# Side-chain replacements in a minibinder against Thermomonas MsrB

The target is the peptide-methionine (R)-S-oxide reductase MsrB from Thermomonas, an enzyme that repairs oxidized methionine. The site consists mostly of loops, with several strand residues and a helical arginine, and offers aromatic, polar and charged groups.

Target sequence: MDTRNSPTTEPTWRDVLHWAREGNPPPPRRDARDEAAWRAALDPEAFRVLRGKGTEAPHSSPMCSLFEPGRYACAGCGTLLFDAASKYDSRSGWPSFTAPVAAGLVGYHADHRHGMTRIEATCQVCDGHLGHVFPDGPAPTGLRYCINALALRKLA

Starting design, an 87-residue minibinder: NKEKEKILEKLEDLLDMLAFMIMDMHSREFQLRRKIEEVKKSKDKEEREEKIRELEKELKQAKSAKKMLFKMIKEILEIMDEIEKNQ

Folding the sequences together gives this model.
């Protein structure tokens, strides 16, 4: 849809850093299940990633090479987060996207693990860990959303 | 048992650290490639060629380091598999 007068803008690296420091815009809704409910609803490996902030091994999923049209939903709460149109081959070993489908669906947080500060990306609806965001992506955004395949479910 | 689980937990922590290092090395490769492209646009031909050689050497080192990190992950996964099979 062409909405030339729309105020919608894709995130910039400056936006990401700002939100990580000052707080994210509110999400459109919340899914605040407790840990026991998430453990019952998720496969153990998806739970380790989404709830335990784990990172899957690089090149561990065929999703890295999947570029067919479709949408990608949070594997926890089912919120649509990414579209294949923004997916690209980063050669990093993880699924990579240039932008989420809409503002407010991905949250950004400082991640100080392992001696460096990185920007964690989360699903804002359920707070599930998705992966990290880097300023080394291609046009149009310059961003790389480096996302665990285990945190996503591809839809048609 | 508890001892086996503690060892596996430490190995998972190492896997996380290696994955983060791969992410860092990937970002460094990008930075080096962008620096090379910017230097190629420089008007000083003599400094341009010398700087490109140095940056390409650094890029090759980053790629080699990333390849080693992938190998280390593979070895750790094999160790974890052996621990699980022997208990």
């Amino acid at each position: 849809m062409d909405t030339r007068n729309s105020p919608t803008t894709e995130p910039t690296w400056r936006d990401v850093l700002h939100w990580a420091r000052e707080g994210n815009p509110p999400p459109p809704r919340r899914d605040a299940r407790d840990e026991a409910a998430w453990r019952a609803a998720l496969d153990p490996e998806a739970f380790r990633v989404l709830r335990g902030k784990g990172t899957e091994a690089p090149h561990s999923s065929p999703m890295c090479s999947l570029f067919e049209p479709g949408r990608y939903a949070c594997a926890g709460c089912g919120t649509l987060l990414f579209d294949a149109a923004s997916k690209y081959d980063s050669r990093s070993g993880w699924p990579s996207f240039t932008a989420p489908v809409a503002a407010g669906l991905v949250g950004y947080h400082a991640d100080h693990r392992h001696g460096m500060t990185r920007i964690e990306a989360t699903c804002q609806v359920c707070d599930g860990h998705l992966g990290h965001v880097f300023p080394d992506g291609p046009a149009p955004t310059g961003l790389r959303y480096c996302i665990n395949a285990l945190a996503l479910r591809k839809l048609a | 048992n508890k001892e086996k689980e503690k060892i596996l937990e430490k190995l998972e922590d190492l896997l996380d650290m290696l994955a983060f290092m791969i992410m860092d090395m990937h970002s460094r490769e990008f930075q080096l490639r962008r620096k090379i492209e910017e230097v190629k646009k420089s008007k000083d031909k003599e400094e341009r060629e010398e700087k490109i050689r140095e940056l390409e050497k650094e890029l090759k080192q980053a790629k080699s380091a990333k390849k080693m990190l992938f190998k280390m992950i593979k070895e750790i996964l094999e160790i974890m598999d052996e621990i699980e099979k022997n208990q």

All structures and binding changes described here are computed predictions, not measurements. Each mutant is made from and compared with the parent, the best design up to that point. Replaced positions always belong to the binder.

## Mutant 1: M to Q at position 17, I to M at 22, F to L at 30

In the binder's first helix, M17 lies against target H114, I22 against target W94 and F30 against target D136. The mutant is predicted to perform like the parent, which is retained. Q17 and L30 keep the same partners, while M22 shifts to target P58, suggesting some latitude at these positions.

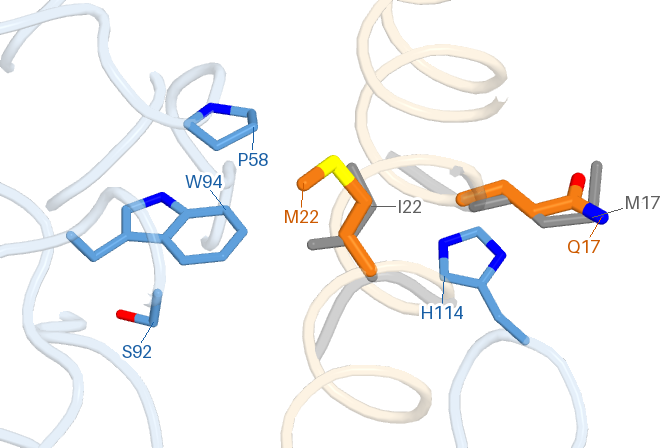
I to M at position 22 and M to Q at 17 near target P58, W94 and H114, with old side chains gray, new ones orange and target residues blue. Here and below, any dashes link polar atoms that lie close in one sampled model; the text follows the consensus of the predictions, so the two can differ.

## Mutant 2: N to S at position 1, F to L at 20

Binder N1, in a terminal loop, has no stable target contact; F20, in the first helix, touches target R113, H114, R118 and H132. Predicted affinity is higher, and this mutant becomes the parent. L20 keeps only target R118, but binder D16, M23 and S27 gain contacts with target G54, C146 and F134, respectively. As S1 also makes no stable contact, the smaller leucine is the likelier cause, perhaps letting the helix settle more closely.

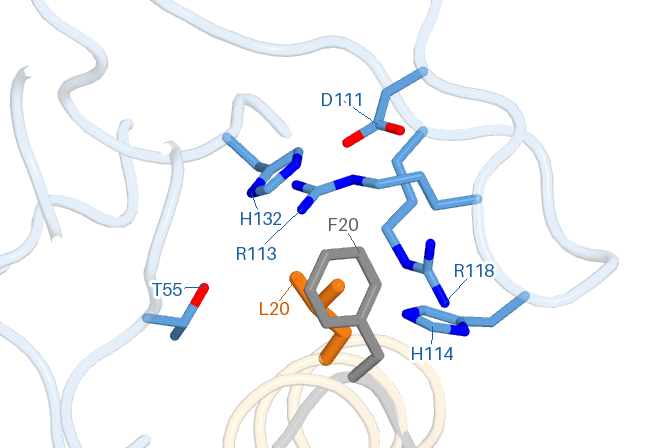
F to L at position 20, with target R113, H114, R118 and H132.

## Mutant 3: L to M at position 20

Binder L20 rests against target R118. The replacement makes predicted binding much weaker and is discarded. M20 extends to target R113 and H114 as well, as phenylalanine did. Touching more residues is evidently no benefit here, and a compact, branched side chain may fit better.

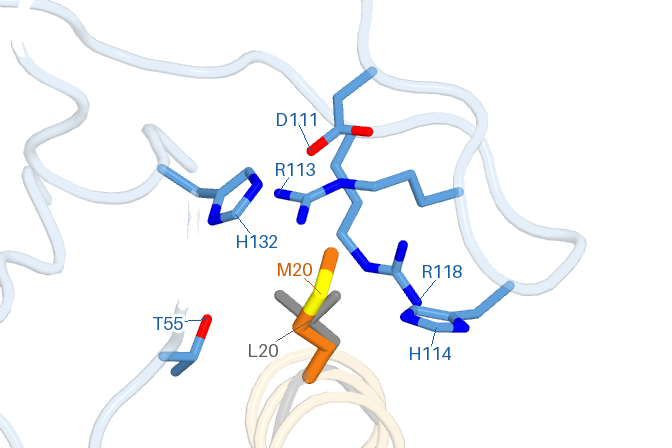
L to M at position 20, with target R113, H114 and R118.

## Mutant 4: E to Y at position 12

Binder E12, in the first helix, only grazes target R48. The mutant outperforms the parent in the prediction and takes its place. Y12 lies against that arginine, and binder L77 gains contact with target A57. The ring probably gives the arginine's flat, charged group a broad surface, more useful than a glutamate that scarcely engages it.

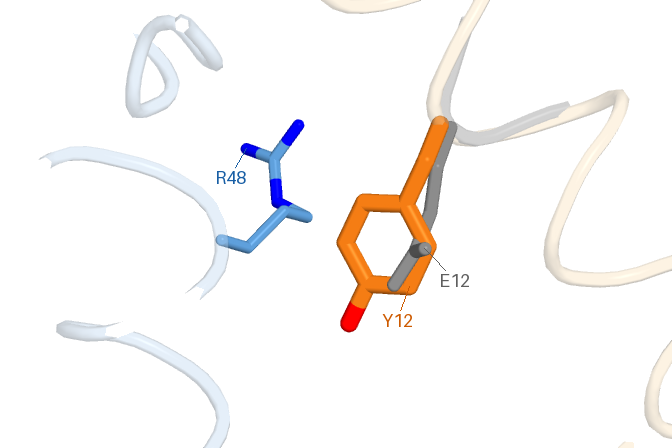
E to Y at position 12, with target R48.

## Mutant 5: Y to R at position 12, M to L at 23, H to N at 26

Binder Y12 contacts target R48, and M23 sits against target W94, F134 and C146. Binder H26 touches target S92 and hydrogen-bonds to the target's S90 backbone. Predicted affinity is far lower, so the parent stands.

R12 forms a salt bridge with target E45 instead, L23 keeps its partners, and N26 bonds to the target's S92 backbone. Binder D16 loses a backbone hydrogen bond to target T55, and binder A19 leaves target W94. Placing a positive charge near target R48 may be costly, but no replacement is isolated.

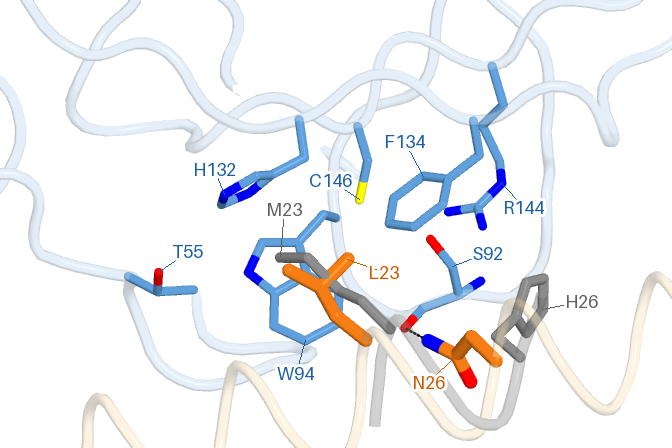
M to L at position 23 and H to N at 26, with target S92, W94, F134 and C146.

## Mutant 6: L to Q at position 15, M to A at 21, F to V at 30

Along the binder's first helix, L15 contacts target A57, M21 brushes target R118 and F30 meets target D136. Together the replacements make predicted binding stronger, and all are carried forward.

Q15 keeps its contact and adds a hydrogen bond to the target's T55 backbone, while A21 remains marginal. V30 still meets target D136, and binder R34 now bonds to the backbone of target D136 and G137, possibly because valine leaves more room. Either set of new bonds could contribute, since loops often expose unpaired backbone groups.

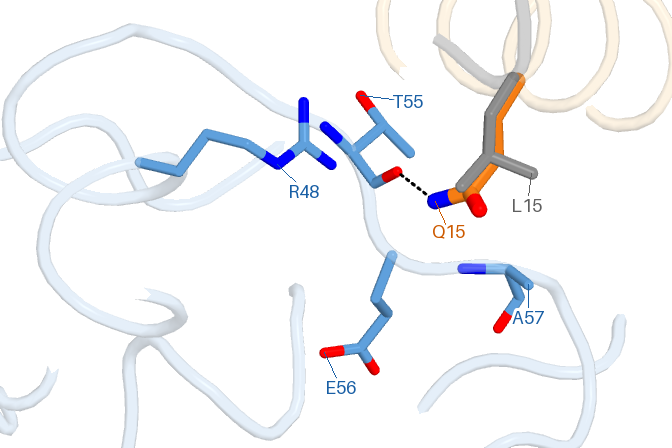
L to Q at position 15, with target T55, E56 and A57.

## Mutant 7: D to E at position 16, S to L at 27, L to A at 77

Binder D16 forms a salt bridge with target R48, touches target G54 and bonds to the target's T55 backbone. Binder S27 contacts target F134 and hydrogen-bonds to target D136, while L77, in the second helix, meets target A57. The mutant is predicted to underperform the parent by a wide margin and is dropped.

E16 pairs with target R113 instead, and both it and binder Q15 lack their backbone bonds. L27 touches target F134, P135 and D136 but has no hydroxyl for bonding, and A77 loses contact. These combined losses plausibly explain the decline.

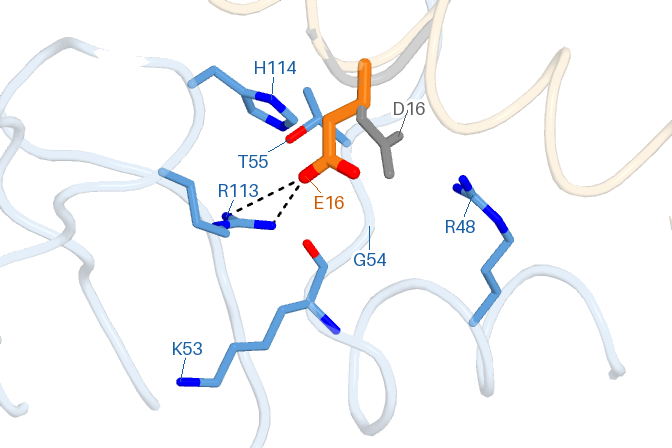
D to E at position 16, with target R48, G54, T55 and R113.

## Mutant 8: M to E at position 17, Q to M at 31

Binder M17 contacts target H114, and Q31, further along the same helix, skims target P135 and D136. Predicted affinity is about the same, and the parent is kept. E17 still touches target H114, and M31 settles against target D136. Position 17 appears to accept quite different chemistries.

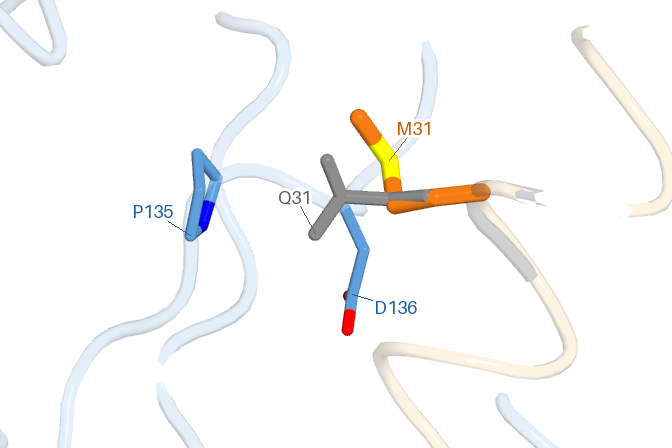
Q to M at position 31, with target P135 and D136.

## Mutant 9: L to D at position 20

Binder L20 offers a nonpolar surface to target R118. The replacement makes predicted binding weaker and is not kept. D20 hydrogen-bonds to target T55 and H114, touches target M116 and forms a salt bridge with target R118, but binder D24 loses its own bridge to that arginine. The aspartates seem to compete, and the new bonds may not repay the cost of removing water from a charge.

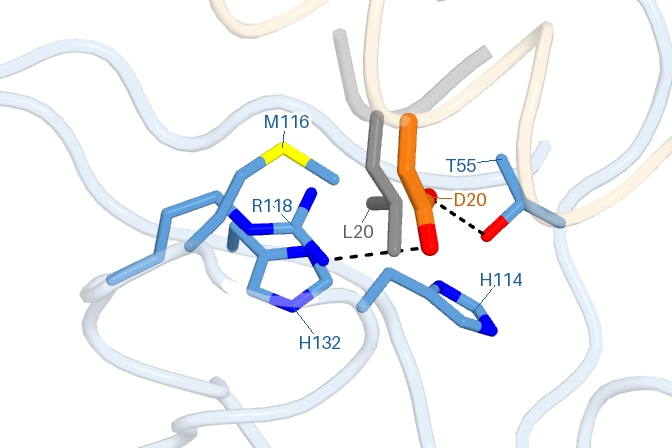
L to D at position 20, with target T55, H114, M116 and R118.

## Mutant 10: D to Q at position 16, L to P at 20, F to Q at 70

Binder D16 engages target R48, G54 and T55, and L20 meets target R118. Binder F70, in the second helix, covers target P58 and H59. The mutant falls far below the parent in the prediction and is discarded. No reliable binding mode emerges, so new contacts cannot be assigned. Proline may distort the helix, compounding the removal of a charge and an aromatic ring.

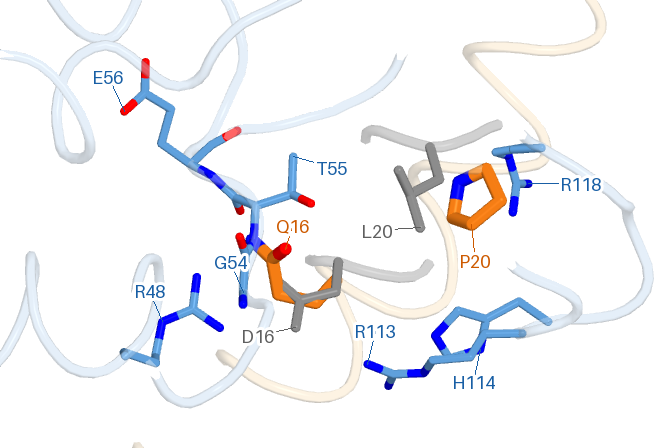
D to Q at position 16 and L to P at 20, overlaid on the parent's pose, with target R48, T55 and R118.

## Mutant 11: D to E at position 16, D to A at 24, S to Y at 27

Binder D16 and D24 form salt bridges with target R48 and R118, respectively, and S27 bonds to target D136. Predicted affinity is much lower, leaving the parent in place.

E16 keeps its bridge this time, yet again lacks the bond to the target's T55 backbone. A24 touches target M116, and Y27 lies against target F134, P135 and D136. The added packing apparently cannot offset the lost polar interactions.

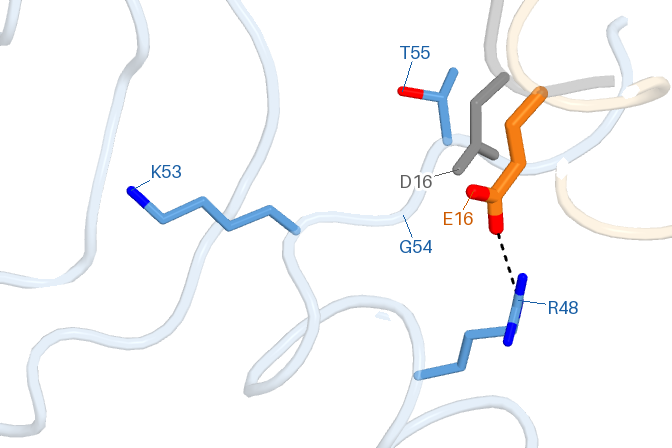
D to E at position 16, with target R48, G54 and T55.

## Mutant 12: Y to R at position 12, F to R at 70, I to R at 73

Binder Y12 contacts target R48, F70 covers target P58 and H59, and I73 also meets target P58. The replacements make predicted binding far weaker and are dropped. R12 and R70 only graze target R48 and H59, respectively, although R73 keeps its contact. Binder Q15 also loses target T55 and A57. Flexible, charged side chains are probably poor substitutes for rings at these surfaces.

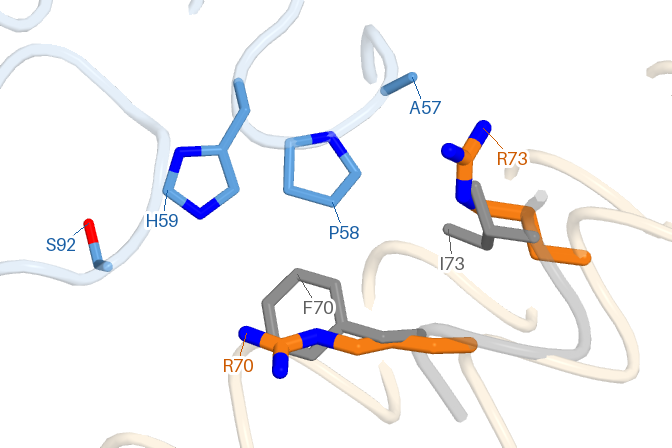
I to R at position 73 and F to R at 70, with target P58 and H59.

## Mutant 13: L to Y at position 20, D to Y at 24, F to S at 70

Binder L20 and D24 both engage target R118, while F70 contacts target P58 and H59. The mutant is predicted to perform far worse than the parent, which remains. Y20 spreads across target H114, M116 and R118, Y24 trades the salt bridge for contact with target M116, and S70 has no lasting partner. Crowding in the first helix and lost packing in the second may both contribute.

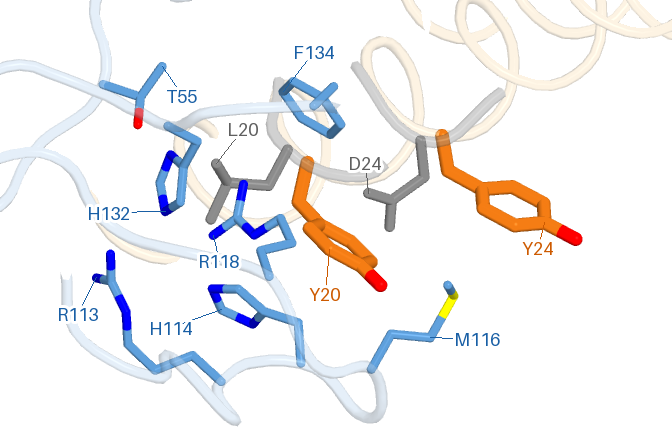
L to Y at position 20 and D to Y at 24, with target H114, M116 and R118.

## Mutant 14: Q to M at position 31

Binder Q31 lightly touches target P135 and D136. With this replacement alone, predicted affinity is essentially unchanged, and the parent is retained. M31 again rests on target D136, where a nonpolar contact with an acidic residue seems to add little.

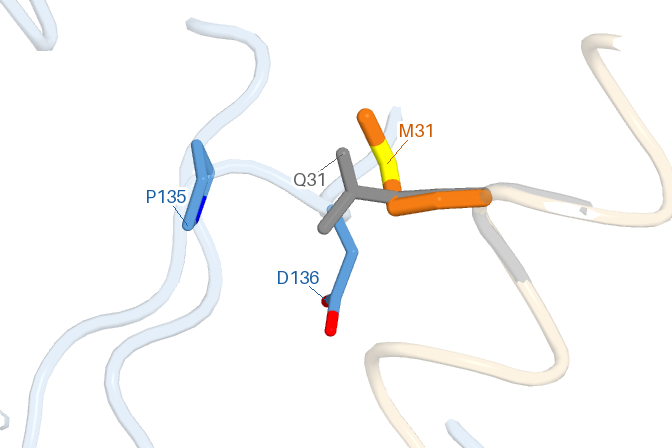
Q to M at position 31, with target P135 and D136.

## Mutant 15: I to T at position 22, D to Y at 24, Q to L at 31

Binder I22 contacts target W94, D24 pairs with target R118, and Q31 skims target P135 and D136. The replacements make predicted binding weaker and are not adopted. T22 stays on target W94, Y24 meets target M116, and L31 touches target D136. The missing salt bridge is a plausible cause, though binder A19, F70 and L77 also lose contacts.

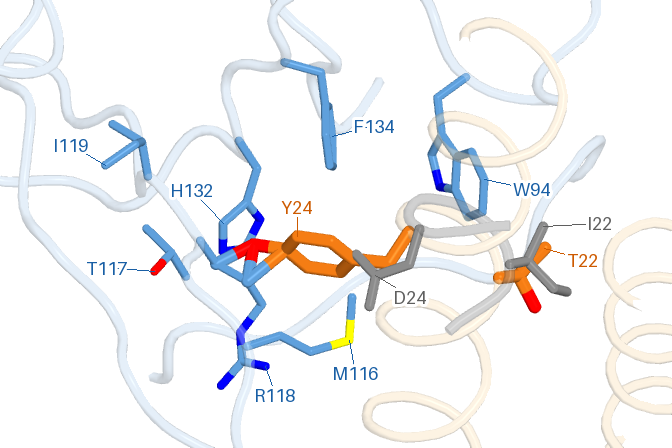
D to Y at position 24 and I to T at 22, with target W94, M116 and R118.

## Mutant 16: K to R at position 85

Binder K85, late in the second helix, has no persistent target contact. The mutant is predicted to match the parent, which is kept. R85 likewise finds no partner, as expected for a conservative change away from the interface.

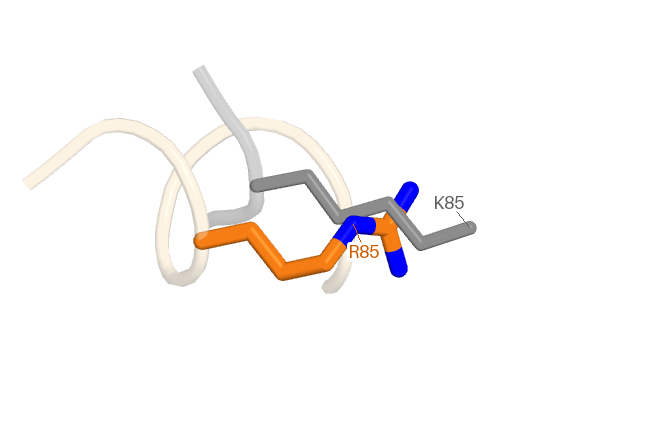
K to R at position 85, with no target residue near enough to draw.

## Mutant 17: E to K at position 47

Binder E47, also in the second helix, makes no stable contact with the target. Predicted affinity is about the same, and the parent stays. K47 also lies clear of the target, which probably explains why reversing the charge matters little.

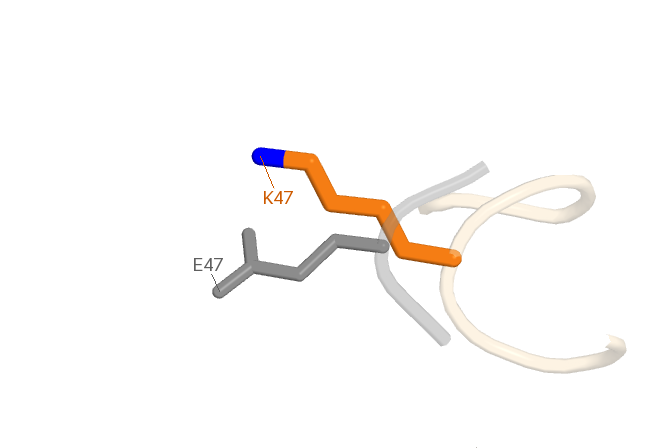
E to K at position 47, with no target residue near enough to draw.

## The final design and what the target favors

Mutant 6 is the best design overall, with a confidently modelled interface and far stronger predicted binding than the start. It carries S1 and L20 from mutant 2, Y12 from mutant 4, and its own Q15, A21 and V30.

Final sequence: SKEKEKILEKLYDLQDMLALAIMDMHSREVQLRRKIEEVKKSKDKEEREEKIRELEKELKQAKSAKKMLFKMIKEILEIMDEIEKNQ

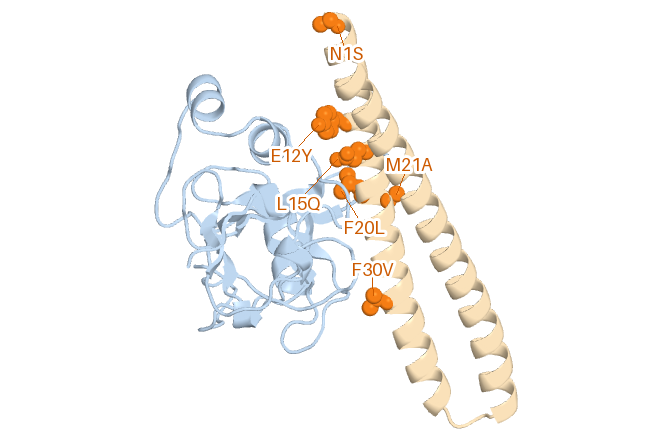
The final complex, with the target pale blue, the binder pale orange and side chains that differ from the start as orange spheres.

The predictions favor a first helix that supplies most of the interface. The clearest preferences, supported by single replacements, are tyrosine at position 12 against target R48 and compact, nonpolar leucine at position 20 against target R118.

Evidence elsewhere comes from combined replacements and modelled contacts. It favors aspartates at positions 16 and 24 for those same two arginines, and a small hydrogen-bonding residue at 27 for target D136. Binder Q15, D16, H26 and R34 supply polar groups to the target's loop backbone. Nonpolar binder A19, I22 and M23 cover target W94, while F70, I73 and L77 in the second helix cover the target's A57 to H59 loop.

Binder positions 17, 31, 47 and 85 appear tolerant of the replacements tried. The predictions disfavor methionine or aspartate at position 20, and probably aromatic rings or proline there too. They also caution against arginine at 12, lengthening D16, removing the charge at 24, enlarging S27 or giving up the ring at 70.